Interviewer: The target is a DNA-binding XRE family transcriptional regulator from Paenibacillus.

Target sequence: MDKAQKLIVAKRIKEMRNRKGWTQLELAELLEVDRVSVTNYELGRAVPQWGTFVKLAELFNTTTDYLMGSSDDETKKTPDSMENEREFIGKIELTDEELMNQFEIDGRPLTPKEWKKLIELIRLDRRFED

Starting minibinder: SDPFDEALDRLSREMEEELGDRYSPREVDRLFDGLIDFIEEAFPDSDYIEAAFDPDNPEAYEEFMEAMEAFFRAVIRRAR

Modelled complex:
Amino acid sequence: MDKAQKLIVAKRIKEMRNRKGWTQLELAELLEVDRVSVTNYELGRAVPQWGTFVKLAELFNTTTDYLMGSSDDETKKTPDSMENEREFIGKIELTDEELMNQFEIDGRPLTPKEWKKLIELIRLDRRFED
Amino acid sequence: SDPFDEALDRLSREMEEELGDRYSPREVDRLFDGLIDFIEEAFPDSDYIEAAFDPDNPEAYEEFMEAMEAFFRAVIRRAR
Repeated sequence: MDKAQKLIVAKRIKEMRNRKGWTQLELAELLEVDRVSVTNYELGRAVPQWGTFVKLAELFNTTTDYLMGSSDDETKKTPDSMENEREFIGKIELTDEELMNQFEIDGRPLTPKEWKKLIELIRLDRRFED
Repeated sequence: SDPFDEALDRLSREMEEELGDRYSPREVDRLFDGLIDFIEEAFPDSDYIEAAFDPDNPEAYEEFMEAMEAFFRAVIRRAR
């Protein structure tokens, strides 16, 4: 499976999990895998084994073809799920902007660009090890 | 085992320990998921994440994890 297909798989698993209102840990328990496995699927670092794909399709009431990016048609289930998402308590839900403003080094928040710069500094450090 | 996987396990447990007296387990899980989403959105090219967790360069891993832990700690402090 190539890198582009891994990213499609990752995005679709994340989207379908969010539609169910499940956390990564809850999905991991249903799949009988470690939480880290689900995190890696959704980051595109790992691909589910076929048996796990079959479980995902059953849990999400969709097809393995949709999850793998072979089809844009997710259809296999009834379409009425609009009113069951109130599970999350909004007071701990952080917006993207609030999360960006919460990361602090030396008493000031980091932006996404600063996070990328941190990764680039790690790469610069490797240059000196050569 | 994969050092990135070990770091994710450690951060998850630390969040549960630090926030579990104020938030339900499900609320802590949602916050963790949101932090992962933020990291993914901040680095849309996964090559940066892969480079940071190259097992042949443990110093880059340590620096990235220190920054990630500081990020998670800042969010934890705000959520408390």

Every structure and binding outcome here is a prediction from modeled complexes, not a measurement.

What does Phe4Leu, in the binder's first helix, do?

Designer: It is predicted to weaken binding. Phe4 rests against the target's Leu43 and Arg45, and with leucine the model finds no reliable placement for the binder. Leucine is still hydrophobic, but its shape may suit that surface less well than a flat ring.

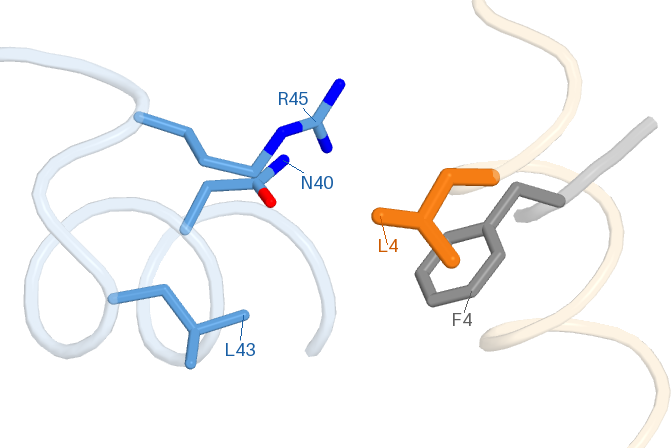
Phe4Leu beside target Asn40, Leu43 and Arg45, with the old side chain gray, the new one orange and target residues blue. Dashes in these pictures mark polar contacts in a single prediction; only those that persist from model to model count as bonds in the text.

Interviewer: How about Glu40Tyr+Ala60Asp?

Designer: The calculation disfavors the pair, and the docking becomes uncertain. Binder Glu40 forms a salt bridge with target Lys14 and lies against target Leu43, while Ala60 has no lasting contact. Tyrosine cannot supply the negative charge, a plausible cost, though the two changes are not separated.

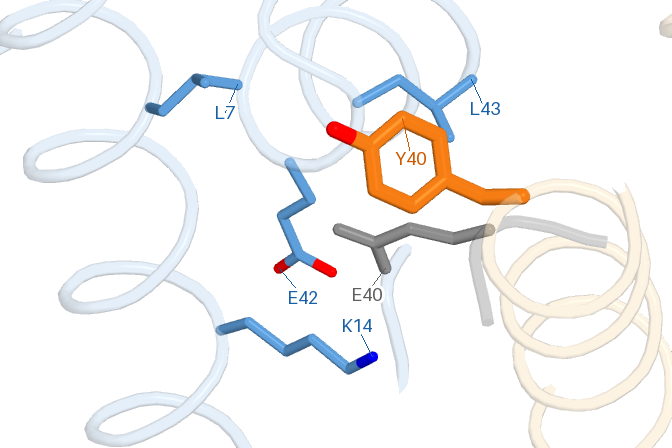
Glu40Tyr overlaid on the earlier pose, near target Lys14, Glu42 and Leu43.

Interviewer: And Asp33Asn+Arg78Gly?

Designer: That design is less likely to bind, by the model, and has no dependable pose. Binder Asp33 pairs with the target's Arg17, nestles against Thr23 and Gln24, and hydrogen-bonds to the Gln24 backbone. Asparagine keeps the size but drops the charge. Binder Arg78 makes no steady contact, although glycine there could loosen the fourth helix.

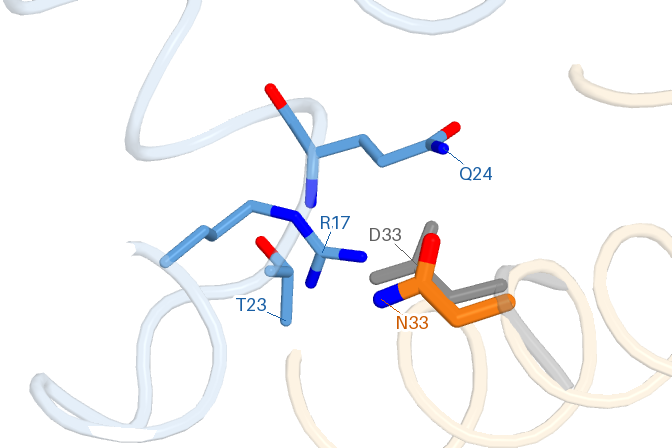
Asp33Asn overlaid on the earlier pose, with target Arg17, Thr23 and Gln24.

Interviewer: What happens with Glu41Thr+Phe72Asn?

Designer: Predicted binding is essentially unchanged, so the baseline stays. Neither position holds on to the target before or after. The binder shifts, bringing its Arg30 against target Thr23 and its Glu40 against target Lys14, with no net benefit.

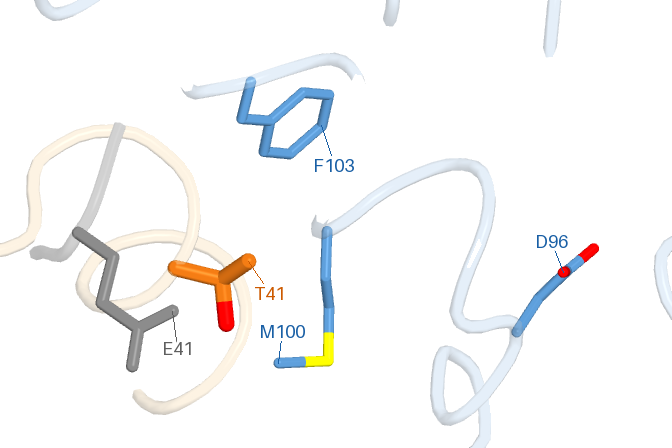
Glu41Thr with target Asp96, Met100 and Phe103.

Interviewer: What about Ala51Glu+Met68Trp?

Designer: Together they are predicted to weaken binding. Ala51, in the binder's third helix, has no regular partner, and Met68, in its fourth, only grazes target Trp115. The variant cannot be placed with confidence. Tryptophan may be too bulky, but these sparse contacts do not explain the loss.

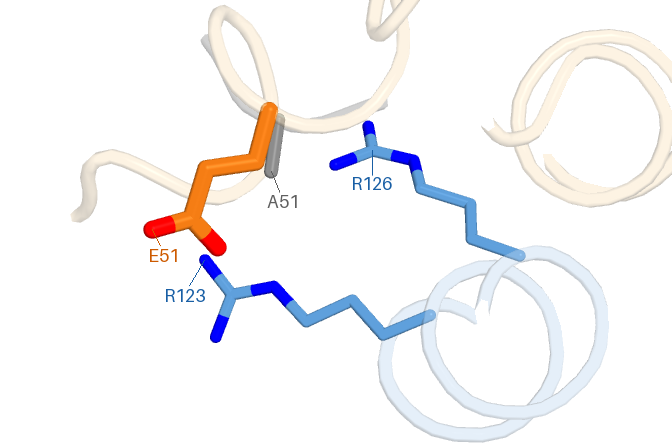
Ala51Glu overlaid on the earlier pose, near target Arg123 and Arg126.

Interviewer: How does Gly34Phe fare, in the binder's second helix?

Designer: It is disfavored by the calculation. Gly34 has no persistent target contact, and phenylalanine leaves the binding arrangement unresolved. Perhaps a large hydrophobic ring is awkward right beside the binder's Asp33.

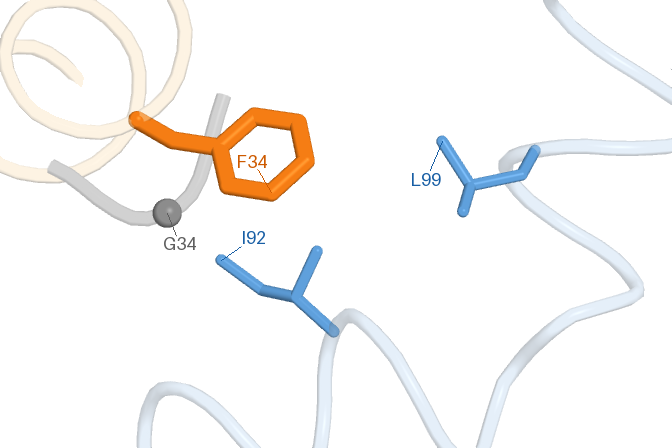
Gly34Phe with target Ile92 and Leu99.

Interviewer: What comes of Phe4Val+Phe64Met?

Designer: Predicted binding is about the same, and neither is kept. Val4 still meets target Arg45 but no longer Leu43, and Met64 loses the old ring's light touch on target Trp115. As the pose moves, binder Leu8 leaves target Val36, and binder Phe43 and Ala67 leave Trp115. New salt bridges, from binder Asp45 to target Lys3 and binder Glu50 to target Arg45, may compensate. So a ring at position 4 is not indispensable in every setting.

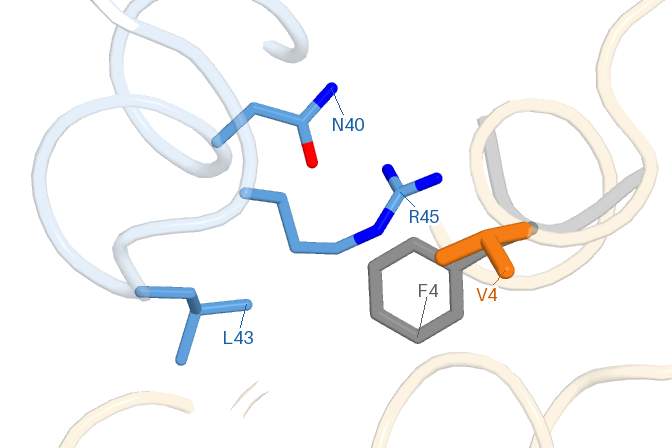
Phe4Val with target Asn40, Leu43 and Arg45.

Interviewer: What does Asp5Asn do?

Designer: Predicted binding is improved, and this becomes the baseline. Like the aspartate, Asn5 sits against target Val36 and hydrogen-bonds to target Asn40. It gives up the salt bridge to target Arg45, and in the shifted pose binder Ser12 loses its hydrogen bond to target Arg35. Those losses cannot explain a gain. One possibility is that a neutral amide is cheaper to shield from water beside hydrophobic Val36.

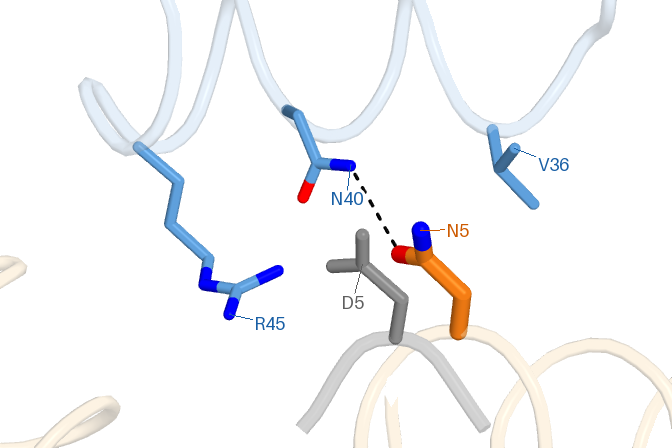
Asp5Asn with target Val36, Asn40 and Arg45.

Interviewer: On that baseline, what about Glu63Asp+Phe64Trp?

Designer: The model makes this variant less likely to bind and cannot settle on a pose. Both residues lie in the binder's fourth helix, neither now in steady contact with the target. Aspartate suits helices less well than glutamate and tryptophan needs more room, so the cost could be internal.

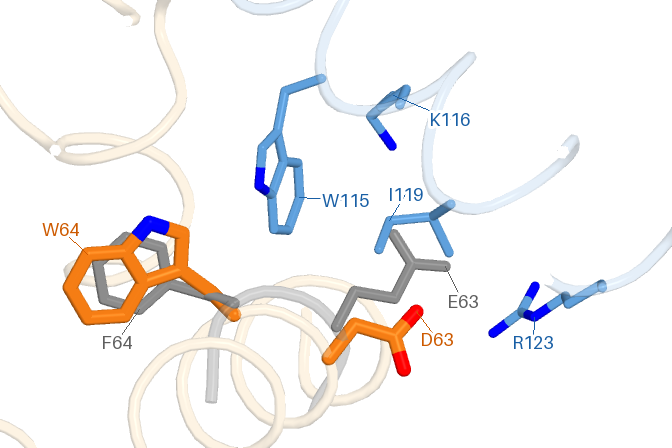
Glu63Asp+Phe64Trp overlaid on the earlier pose, near target Trp115, Lys116, Ile119 and Arg123.

Interviewer: And Leu8Thr+Ser46Tyr?

Designer: Predicted binding is greatly reduced, with no trustworthy pose. In the baseline, binder Leu8 leans on target Thr39, while binder Ser46 hydrogen-bonds to the backbone of target Gly44 and touches target Arg45. Threonine offers less hydrophobic surface, and tyrosine is probably too long to make serine's close bond. Either could be responsible.

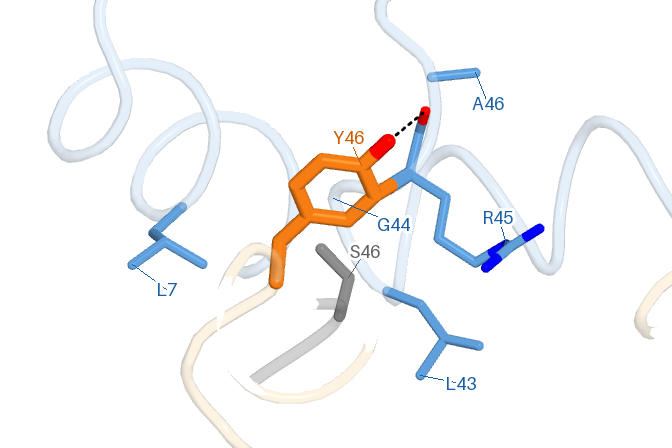
Ser46Tyr with target Leu43, Gly44, Arg45 and Ala46.

Interviewer: What is the effect of Arg30Gln?

Designer: It is predicted to weaken binding. Binder Arg30 reaches the backbone of target Gly21 with a hydrogen bond, whereas the shorter glutamine merely brushes target Thr23. The binder moves, restoring its Ser12 bond to target Arg35 and pressing its Asp37 against target Lys14. But Asp37 also nears the like-charged target Glu42, and binder Asp33 loses a salt bridge it had with Arg35. Arginine's reach may help hold a better alignment.

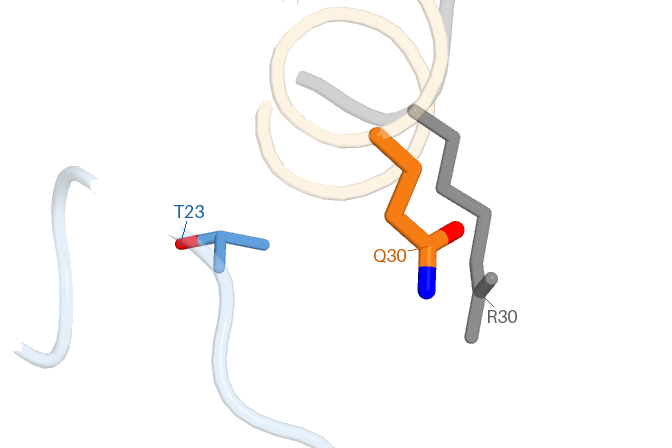
Arg30Gln near target Thr23, with the old binder laid onto the new pose.

Interviewer: How does Phe32Tyr+Glu66Asp turn out?

Designer: The calculation favors it, and both changes enter the baseline. Tyr32 keeps the ring against target Arg35 and adds a hydrogen bond to target Thr39, as its hydroxyl allows. Asp66 forms a salt bridge with target Arg126, where glutamate had no steady partner. With the pose adjusted, Arg35 regains binder Ser12 and loses its bridge to binder Asp33. Both new side chains add a contact, so neither gets sole credit.

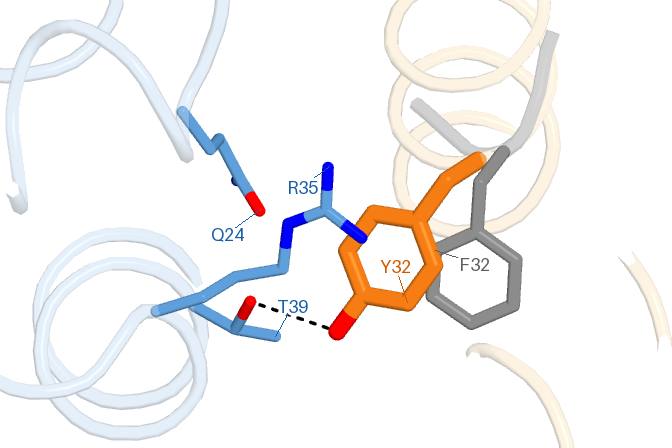
Phe32Tyr with target Gln24, Arg35 and Thr39, the old binder laid onto the new pose.

Interviewer: What about Glu69Asp?

Designer: Predicted binding hardly changes, and the baseline stands. The pose shifts, but neither acid engages the target from this spot in the binder's fourth helix.

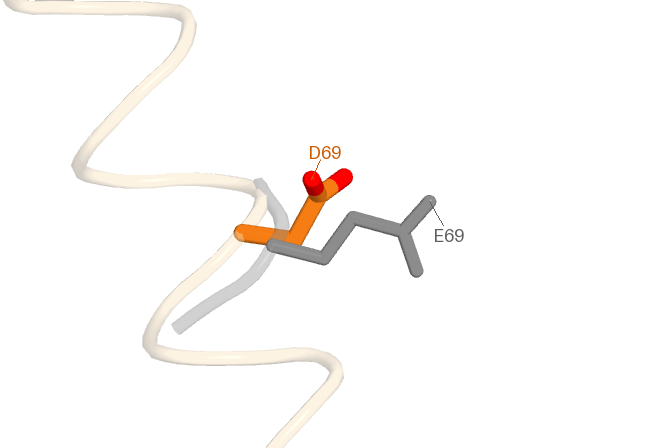
Glu69Asp, with the old binder laid onto the new pose and no target residue close enough to draw.

Interviewer: And Tyr23Leu+Asp47Gln?

Designer: That variant is far less likely to bind, by the model, which finds no convincing complex. Asp47, in the binder's third helix, forms a salt bridge with target Lys3 that neutral glutamine cannot reproduce. The binder's Tyr23 has no consistent target contact in this baseline, but might support its own loop, so the charge may not be the whole story.

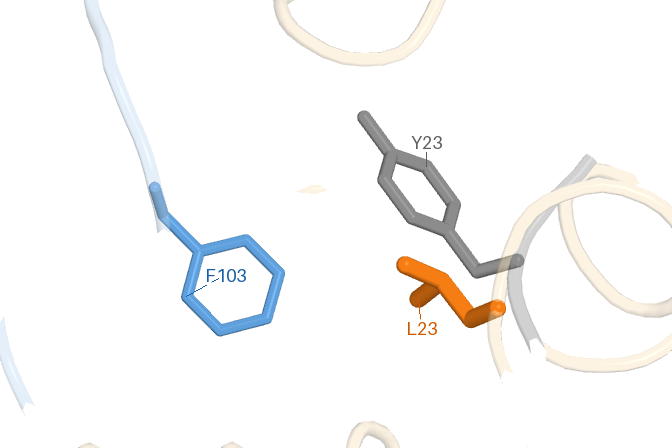
Tyr23Leu overlaid on the earlier pose, near target Phe103.

Interviewer: What does Phe4Leu+Asp37Ser give?

Designer: Predicted binding is sharply reduced, and the placement is again unreliable. The pair removes the ring lying on target Leu43 and Arg45 and the acid paired with target Lys14. Phe4Leu alone was disfavored in the starting design. Losing the salt bridge plausibly adds to that, though Asp37Ser is not seen by itself.

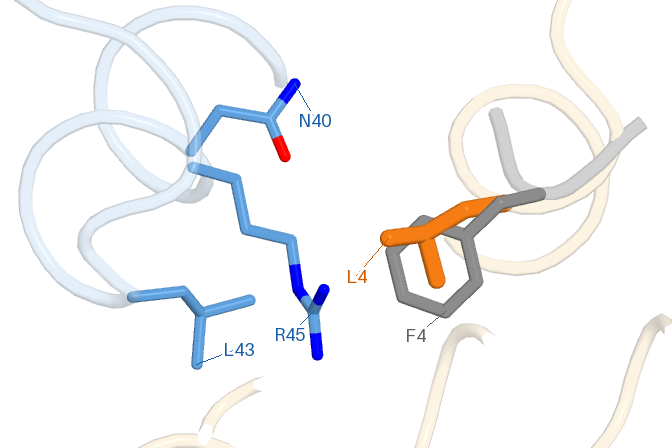
Phe4Leu with target Asn40, Leu43 and Arg45.

Interviewer: How about Leu8Met+Asp66Gly?

Designer: The pair is predicted to strengthen binding and is carried forward. Leu8 lay against target Val36 and Thr39, yet Met8 only skims Val36. Gly66 gives up the bridge to target Arg126, and the shift costs binder Asn5 a hydrogen bond it had formed with target Arg45. The contacts leave the gain unexplained, but they suggest the Arg126 bridge is dispensable.

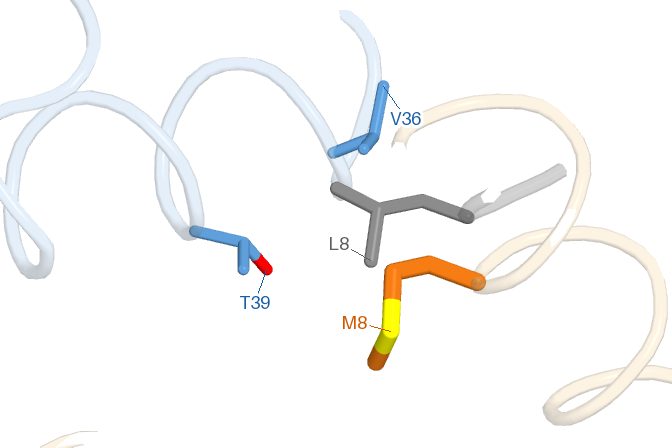
Leu8Met with target Val36 and Thr39.

Interviewer: What happens with Val28Leu+Gly34Glu?

Designer: They are favored by the calculation and join the baseline. The pose shifts, but neither position keeps up a target contact, before or after. Leucine and glutamate both suit helices better than the residues they replace, so they may steady the binder's second helix. Since phenylalanine at 34 was disfavored, simply replacing glycine is not enough.

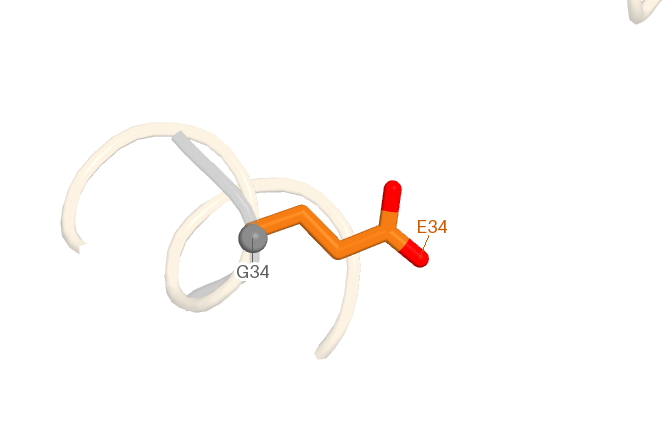
Gly34Glu, with no target residue close enough to draw.

Interviewer: Which design is best overall?

Designer: That last one, which is predicted to bind far better than the start, with a confidently modeled interface. It carries Asp5Asn+Leu8Met+Val28Leu+Phe32Tyr+Gly34Glu+Glu66Gly.

Final sequence: SDPFNEAMDRLSREMEEELGDRYSPRELDRLYDELIDFIEEAFPDSDYIEAAFDPDNPEAYEEFMGAMEAFFRAVIRRAR

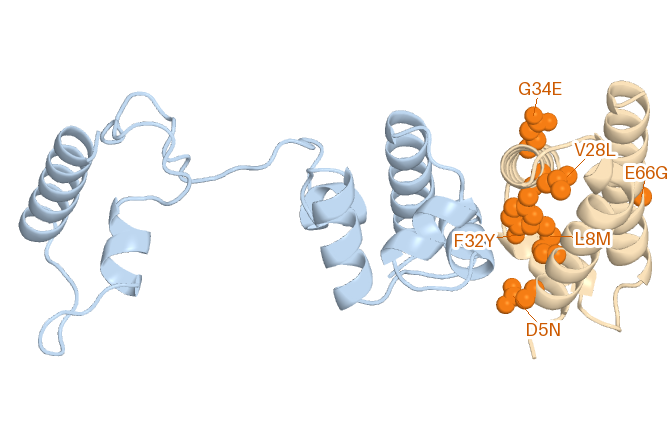
The final complex, with the target pale blue, the binder pale orange and side chains that differ from the start as orange spheres.

Interviewer: So what does this target want from a binder?

Designer: The predictions favor acids facing its positive side chains. Along the binder's second helix, Asp29 meets target Arg35, Asp33 meets target Arg17, and Asp37 and Glu40 meet target Lys14. Binder Asp45 and Asp47 pair with target Lys3, and binder Asp2 and Glu50 with target Arg45.

Among those charges, the favored design has hydrophobic Phe4, Ile36 and Ile39 against target Leu43. Its Tyr32 offers a ring to target Arg35 and a hydrogen bond to target Thr39. Neutral polar residues suit binder positions 5 and 12, bonding to target Asn40 and Arg35. Long arginines at binder positions 26 and 30 reach the target's Gly21, Thr23 and Glu26, and helix-friendly residues at 28 and 34 may help indirectly.

The calculations argue against leucine at binder position 4, glutamine at 30 and phenylalanine at 34. With less certainty, because the changes came in pairs, they discourage neutralizing 33, 37, 40 or 47, and adding bulk at 46, 64 or 68. Still, they do not reward every salt bridge: predicted binding improves in designs that give up those at positions 5 and 66.